# Side-chain swaps in a minibinder against a DUF3087 protein

The target was a DUF3087 domain-containing protein from Gammaproteobacteria. Its site combined largely hydrophobic helices with strands and loops bearing aromatic and charged side chains.

Target sequence: MKPKSRKSADGTFYIYKDMGMFRATGFVIGLICIAQLAFSYDKADFDLFAWACVSTLCWHLLFLKSRLSVPANDSVLEFKASSLYRIRAVRYQLKDITSVIATRHPIKKEFFQYHVEFENLARVTLGYSRAHKNVRNIAKELAEHIDKPFVDDIKNFFD

The binder had 64 residues, arranged in two helices.

Starting sequence: DPYNFATFEMEYLKPAIKFLKKFLKYLEKKGSKLSQINAKIVKKIIKMFEDRYKELEELEKYNN

Structure prediction before any mutation:
């Protein structure tokens, strides 16, 4: 899954996770559910509980979103995950961030990661991807937007 | 139990796999050819989700 960045007209910076796997699955499961309702000859064996569970899952998969933002008018790094409602929100103060780092995963070497270092907190990993160029570019863009040093440890492994 | 924004998908994958396995049992009990084709598709989705969950679990386990 490949992260994407965007800067809005008001100056807010966004990083989105690619949710295509969940979207595609929700669509396929939705089609299966419709086909089973429309063309099943044995509706008397219909399991209402299993149907309700899968329908709820289908809705959540189709609308699941994950983003990271740096609002133009607030000095925070905000993580949001939502579907039909807000599921998770976490905020970090930009003043507490010392650097943005792009590096190779220490064990799963085919993966690359980017994270923020804090003065007095444990580091926070923002994402994993096999696309090392994309990870570097996203981390650099974030560092430039929040005016913090960018450390490119991925370059050291390839050059 | 540390939460990582990078792996938030794990909160959804585990219950999704559970619900898909229940749906698979429903499809496998149906006698129609359509239900059996759909059951094969659901099996592949369950495998894909299980592989993704394991991948995220490994990335999170070994990352500092």
């Amino acid at each position: 899954m490949k992260p994407k960045s965007r800067k809005s007209a008001d100056g807010t910076f966004y990083i989105y996770k690619d949710m295509g796997m969940f979207r595609a699955t929700g669509f396929v499961i939705g089609l299966i559910c419709i086909a089973q309702l429309a063309f099943s000859y044995d509706k008397a064996d219909f399991d209402l509980f299993a149907w309700a569970c899968v329908s709820t899952l289908c809705w959540h998969l189709l609308f699941l979103k994950s983003r990271l933002s740096v609002p133009a008018n607030d000095s925070v790094l905000e993580f949001k995950a939502s579907s039909l409602y807000r599921i998770r929100a976490v905020r970090y103060q930009l003043k507490d961030i010392t650097s943005v780092i792009a590096t190779r995963h220490p064990i799963k070497k085919e993966f690359f990661q980017y994270h923020v270092e804090f003065e007095n907190l444990a580091r926070v990993t923002l994402g994993y991807s096999r696309a090392h160029k994309n990870v570097r570019n996203i981390a650099k863009e974030l560092a430039e937007h929040i005016d913090k040093p960018f450390v490119d440890d991925i370059k050291n492994f390839f050059d | 139990d540390p939460y990582n924004f990078a792996t938030f998908e794990m909160e959804y994958l585990k219950p999704a796999i559970k619900f898909l396995k229940k749906f698979l049992k429903y499809l496998e009990k149906k006698g129609s050819k359509l239900s059996q084709i759909n059951a094969k598709i659901v099996k592949k989705i369950i495998k894909m989700f299980e592989d993704r969950y394991k991948e995220l679990e490994e990335l999170e386990k070994y990352n500092n």

All structures and outcomes here were computed predictions, and none was measured experimentally. Each step made one or two swaps in the binder, starting from the best design so far, and was ranked against that design.

## Step 1: F8->L

F8->L, in the first helix, ranked about the same and was not kept. Leucine still touched target S66 and A81 but lost the ring's contacts with target K17 and M19, suggesting that those were dispensable or offset by small shifts near the binder's N-terminus.

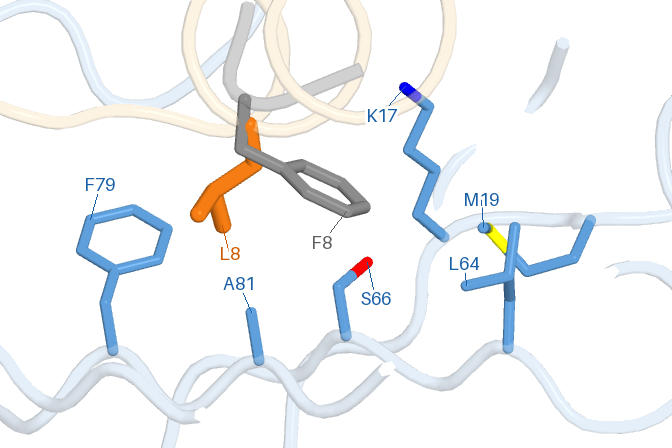
F8->L near target K17, M19, S66 and A81, with the old side chain gray, the new one orange and target residues blue. Dashes in these pictures mark polar contacts in a single prediction; the text goes by what most predictions agree on, which may be fewer bonds.

## Step 2: F5->L

With F5->L, the design ranked worse. This first-helix phenylalanine had lain against target K17, R67, L68 and F79, whereas leucine reached only F79. A broad aromatic ring probably filled this space among the strands more fully, and F5 stayed.

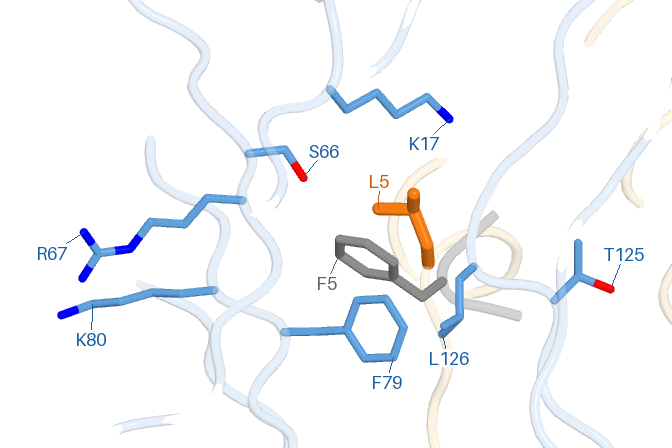
F5->L beside target K17, R67 and F79.

## Step 3: Y26->F and N38->F

Together, Y26->F and N38->F left the ranking essentially unchanged, and neither was retained. Binder position 26, in the first helix, touched target D47 with or without its hydroxyl. In the second helix, F38 extended asparagine's contact with target I32 to A35 and Q36, without evident benefit.

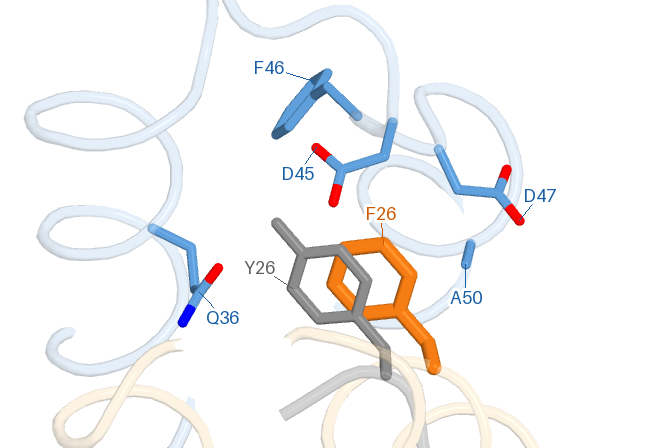
Y26->F near target D45, F46, D47 and A50.

## Step 4: E60->L

E60->L ranked about level and was set aside. Glutamate, late in the second helix, had only grazed target Y128, while leucine rested against it. Extra nonpolar contact at this spot apparently added little.

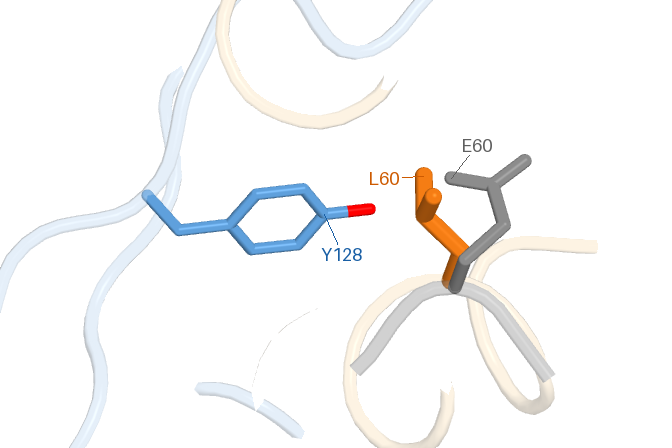
E60->L next to target Y128.

## Step 5: N4->I

The ranking hardly moved with N4->I, so the swap was dropped. Asparagine in the binder's N-terminal loop had brushed target T125 and Y128. Isoleucine nestled against target F79, Y92 and L126 and formed a backbone hydrogen bond with T125. The contacts did not explain why this brought no gain.

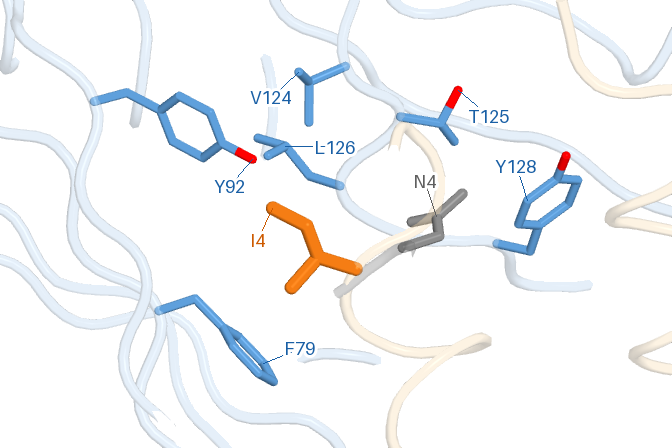
N4->I among target F79, Y92, T125 and L126.

## Step 6: K22->F

K22->F also ranked about the same, leaving the starting sequence as the best design so far. The first-helix lysine had no stable partner, and phenylalanine found only target A50, perhaps too small a surface to matter.

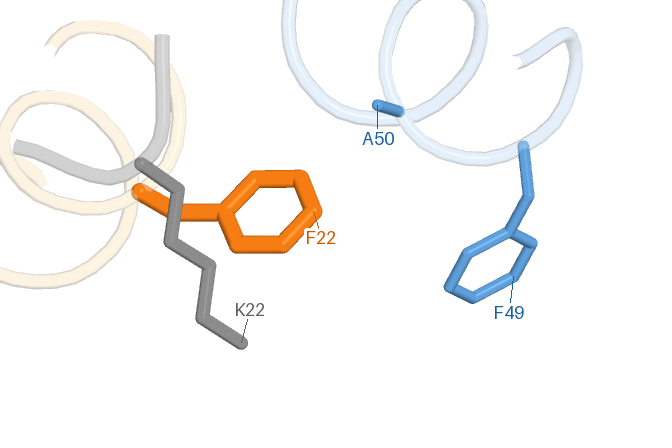
Binder K22->F beside target F49 and A50.

## Step 7: E58->I

E58->I ranked better and was carried forward. In the second helix, a salt bridge to target K108 gave way to nonpolar contact with the same residue. Lysine has a long hydrocarbon stem, which may have suited isoleucine, while exposed salt bridges often contribute little. The binder's N-terminal contacts shifted too, but the same shifts had accompanied unchanged rankings in steps 1 and 3.

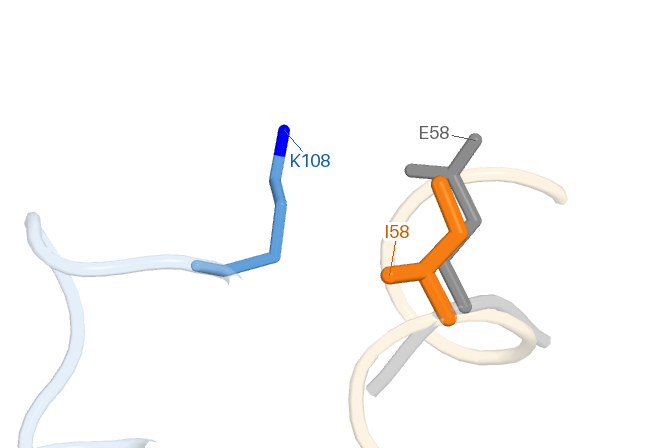
E58->I alongside target K108.

## Step 8: K30->H and F49->A

The pair K30->H and F49->A ranked far worse and was discarded. Binder F49, in the second helix, had pressed against target F22 and T25, and the binder's loop residue K30 had skimmed target D45 and F46. Neither replacement held a lasting contact, and the binder adopted a different pose. Losing the large ring seemed the likelier cause, though neither swap was tested alone.

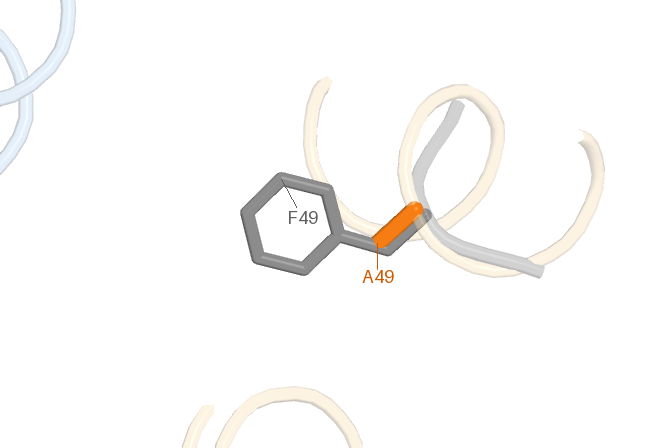
F49->A with the old binder overlaid on the new pose, where no target residue was near enough to draw.

## Step 9: L59->D

L59->D ranked worse and was not adopted. Near the end of the second helix, leucine had sat among target H105, K108, F111 and Y128. Aspartate hydrogen-bonded to H105 but stayed packed only against Y128. Despite the nearby lysine, this largely aromatic patch appeared to prefer a hydrophobic side chain to a short, charged one.

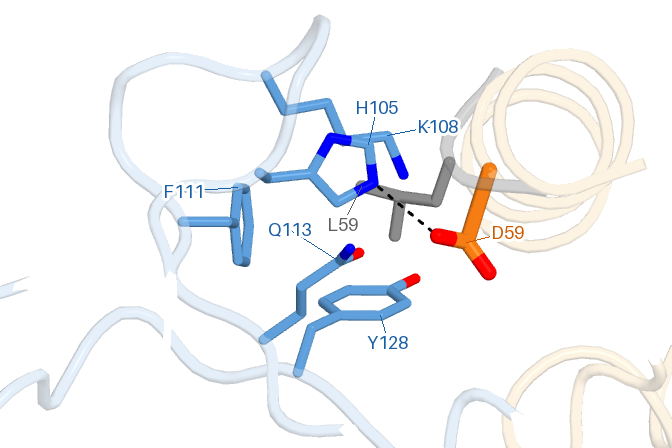
L59->D amid target H105, K108, F111 and Y128.

## Step 10: F8->Y and L34->F

Combining F8->Y with L34->F gave a design that ranked worse, and both were dropped. Tyrosine kept target F79 and A81 and gained R88, but left L64, K65 and S66. In the second helix, binder position 34 traded target A35 and F39 for Q36, D45, F46 and D47. Either larger side chain could have disturbed the fit.

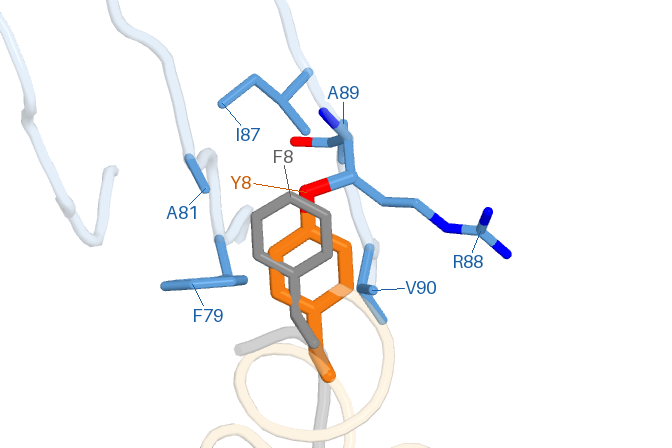
F8->Y near target F79, A81 and R88, with the old binder superimposed on the new pose.

## Step 11: A16->L

With A16->L, the binder ranked better and became the best design so far. Alanine, midway along the first helix, had scarcely reached target L57. Leucine met target F22, L57 and L61, probably filling a hydrophobic gap between the target's helices that a methyl group had left open.

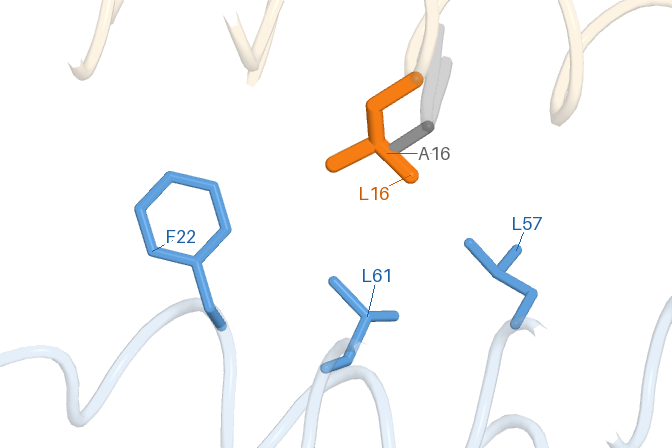
A16->L facing target F22, L57 and L61.

## Step 12: E11->Q and L59->Q

E11->Q with L59->Q ranked far worse, so neither stayed. In the first helix, binder E11's salt bridge to target R88 became a hydrogen bond. Binder Q59 touched target H105 and Y128 and hydrogen-bonded to Q113, but lost leucine's contacts with K108 and F111. Both losses plausibly mattered, although their shares could not be separated.

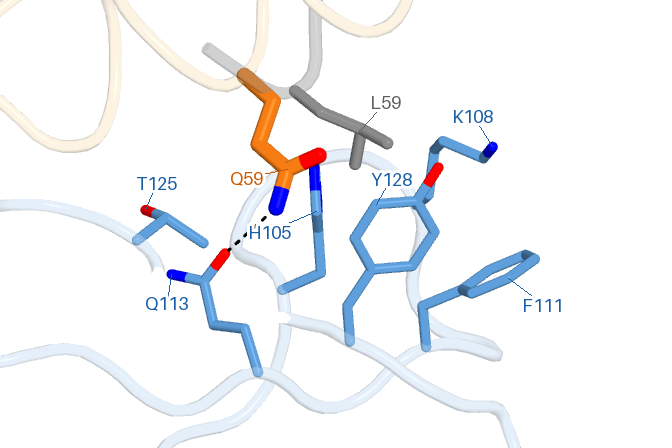
L59->Q with target H105, K108, F111, Q113 and Y128.

## Step 13: Y3->E

Y3->E ranked far worse and was rejected. In the N-terminal loop, glutamate preserved contacts with target R88 and V90 and a backbone hydrogen bond to Y92, even adding a salt bridge to R88. However, tyrosine's contact with target F79 vanished, and neighboring binder N4 lost its hydrogen bond to target T125. The ring may have helped seat the whole loop.

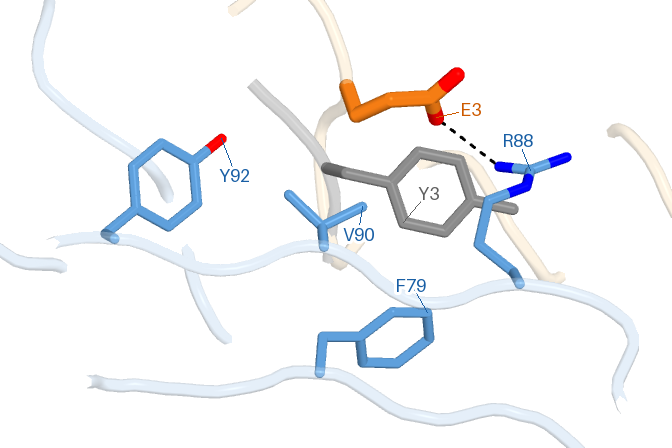
Y3->E beside target F79, R88, V90 and Y92.

## Step 14: L16->M

The design ranked worse after L16->M, and leucine remained. Methionine touched target L57 but let go of F22 and L61. Taken with the alanine result, this suggested that the gap called for leucine's branched bulk, which a slender, flexible chain did not reproduce.

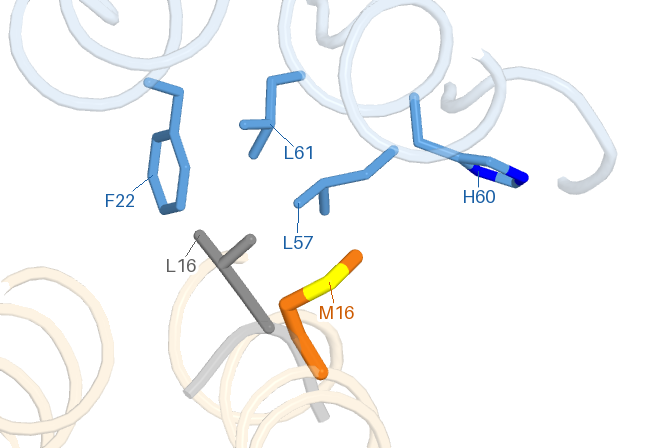
L16->M near target F22, L57, H60 and L61.

## Step 15: F23->Y and N38->I

F23->Y and N38->I together ranked better, and both were carried forward. In the first helix, binder Y23 kept target V54, gave up I29 and I32, and hydrogen-bonded to Q36. Binder position 38 lost its own hydrogen bond to target Q36, with isoleucine lying against both I32 and Q36. The two positions seemed to exchange polar and nonpolar roles, so the gain could be credited only to the pair.

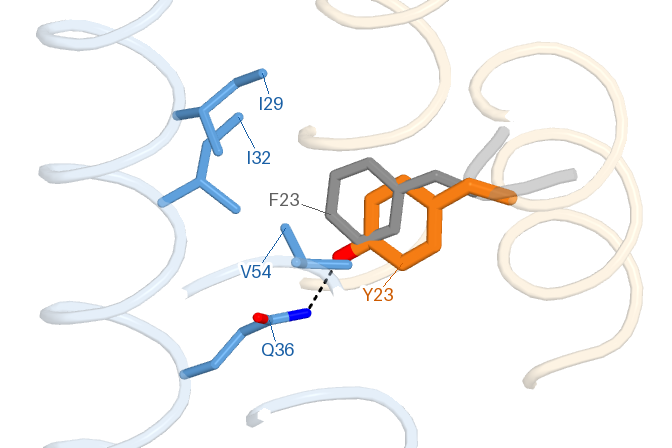
F23->Y among target I29, I32, Q36 and V54.

## Step 16: Y12->W and L59->N

Y12->W plus L59->N ranked worse and was not kept. In the first helix, tryptophan retained target F22 and L64 but exchanged L61 for H60 and I87, and binder L16 also lost target L61. Binder N59 preserved the backbone hydrogen bonds but no longer nestled against target H105 and K108. This fitted a preference for leucine at position 59, though tryptophan may have contributed.

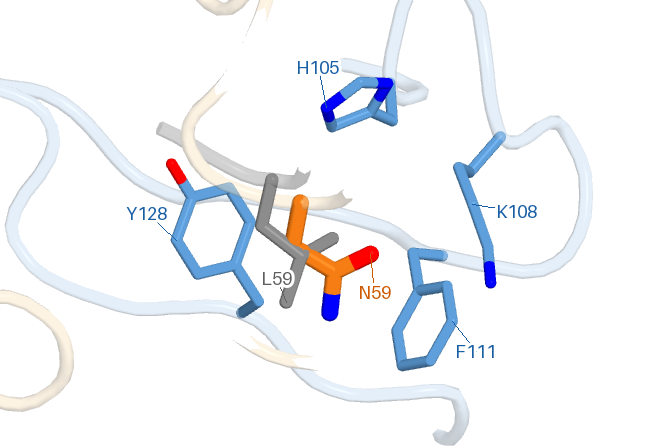
L59->N beside target H105, K108, F111 and Y128.

## Step 17: E9->R

E9->R ranked far worse and was discarded. The first-helix glutamate had formed a salt bridge with target K17 and touched F22, whereas arginine met only target M19. Reversing the charge probably turned attraction into repulsion, and the binder's N-terminal loop lost contacts as well.

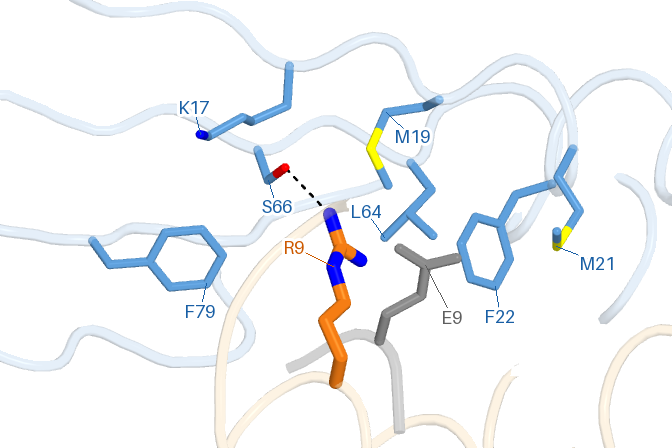
E9->R near target K17, M19 and F22.

## The design with A16->L, F23->Y, N38->I and E58->I

The best design overall came from step 15. It ranked far better than the start, and its interface was predicted with confidence.

Final sequence: DPYNFATFEMEYLKPLIKFLKKYLKYLEKKGSKLSQIIAKIVKKIIKMFEDRYKELEILEKYNN

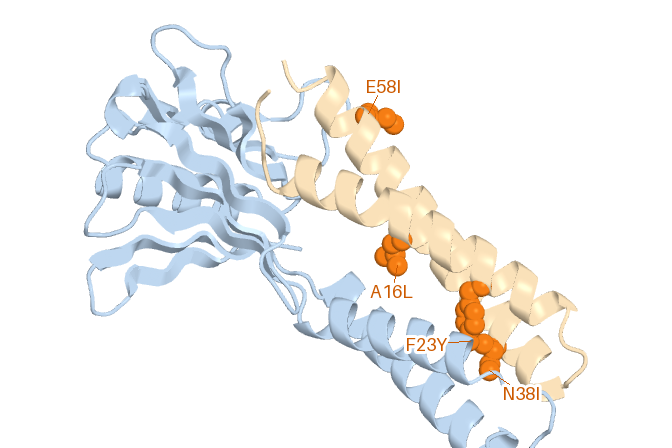
The whole final complex, with the target pale blue, the binder pale orange and the side chains changed from the start as orange spheres.

## What the predictions favored

At the target's strands, the predictions favored aromatic rings at binder positions 3 and 5, both against target F79, and an acidic residue at position 9 opposite target K17. Binder E11 paired with target R88, though its value was never isolated.

Along the target's helices, they favored leucine at binder position 16 over alanine or methionine, and the combination of binder Y23 and I38 around target Q36. A large hydrophobic residue at binder position 49 also seemed worth keeping, on the evidence of a paired swap.

Near the binder's C-terminus, they favored branched hydrophobic side chains: I58 against target K108, and L59 among target H105, F111 and Y128.

The swaps to avoid were those that removed the rings at binder positions 3 and 5, reversed the charge at 9, or made 59 polar. Extra hydrophobic contact at binder positions 4, 22 and 60 brought no clear gain, so predicted binding appeared to depend more on where a side chain fitted than on how much surface it touched.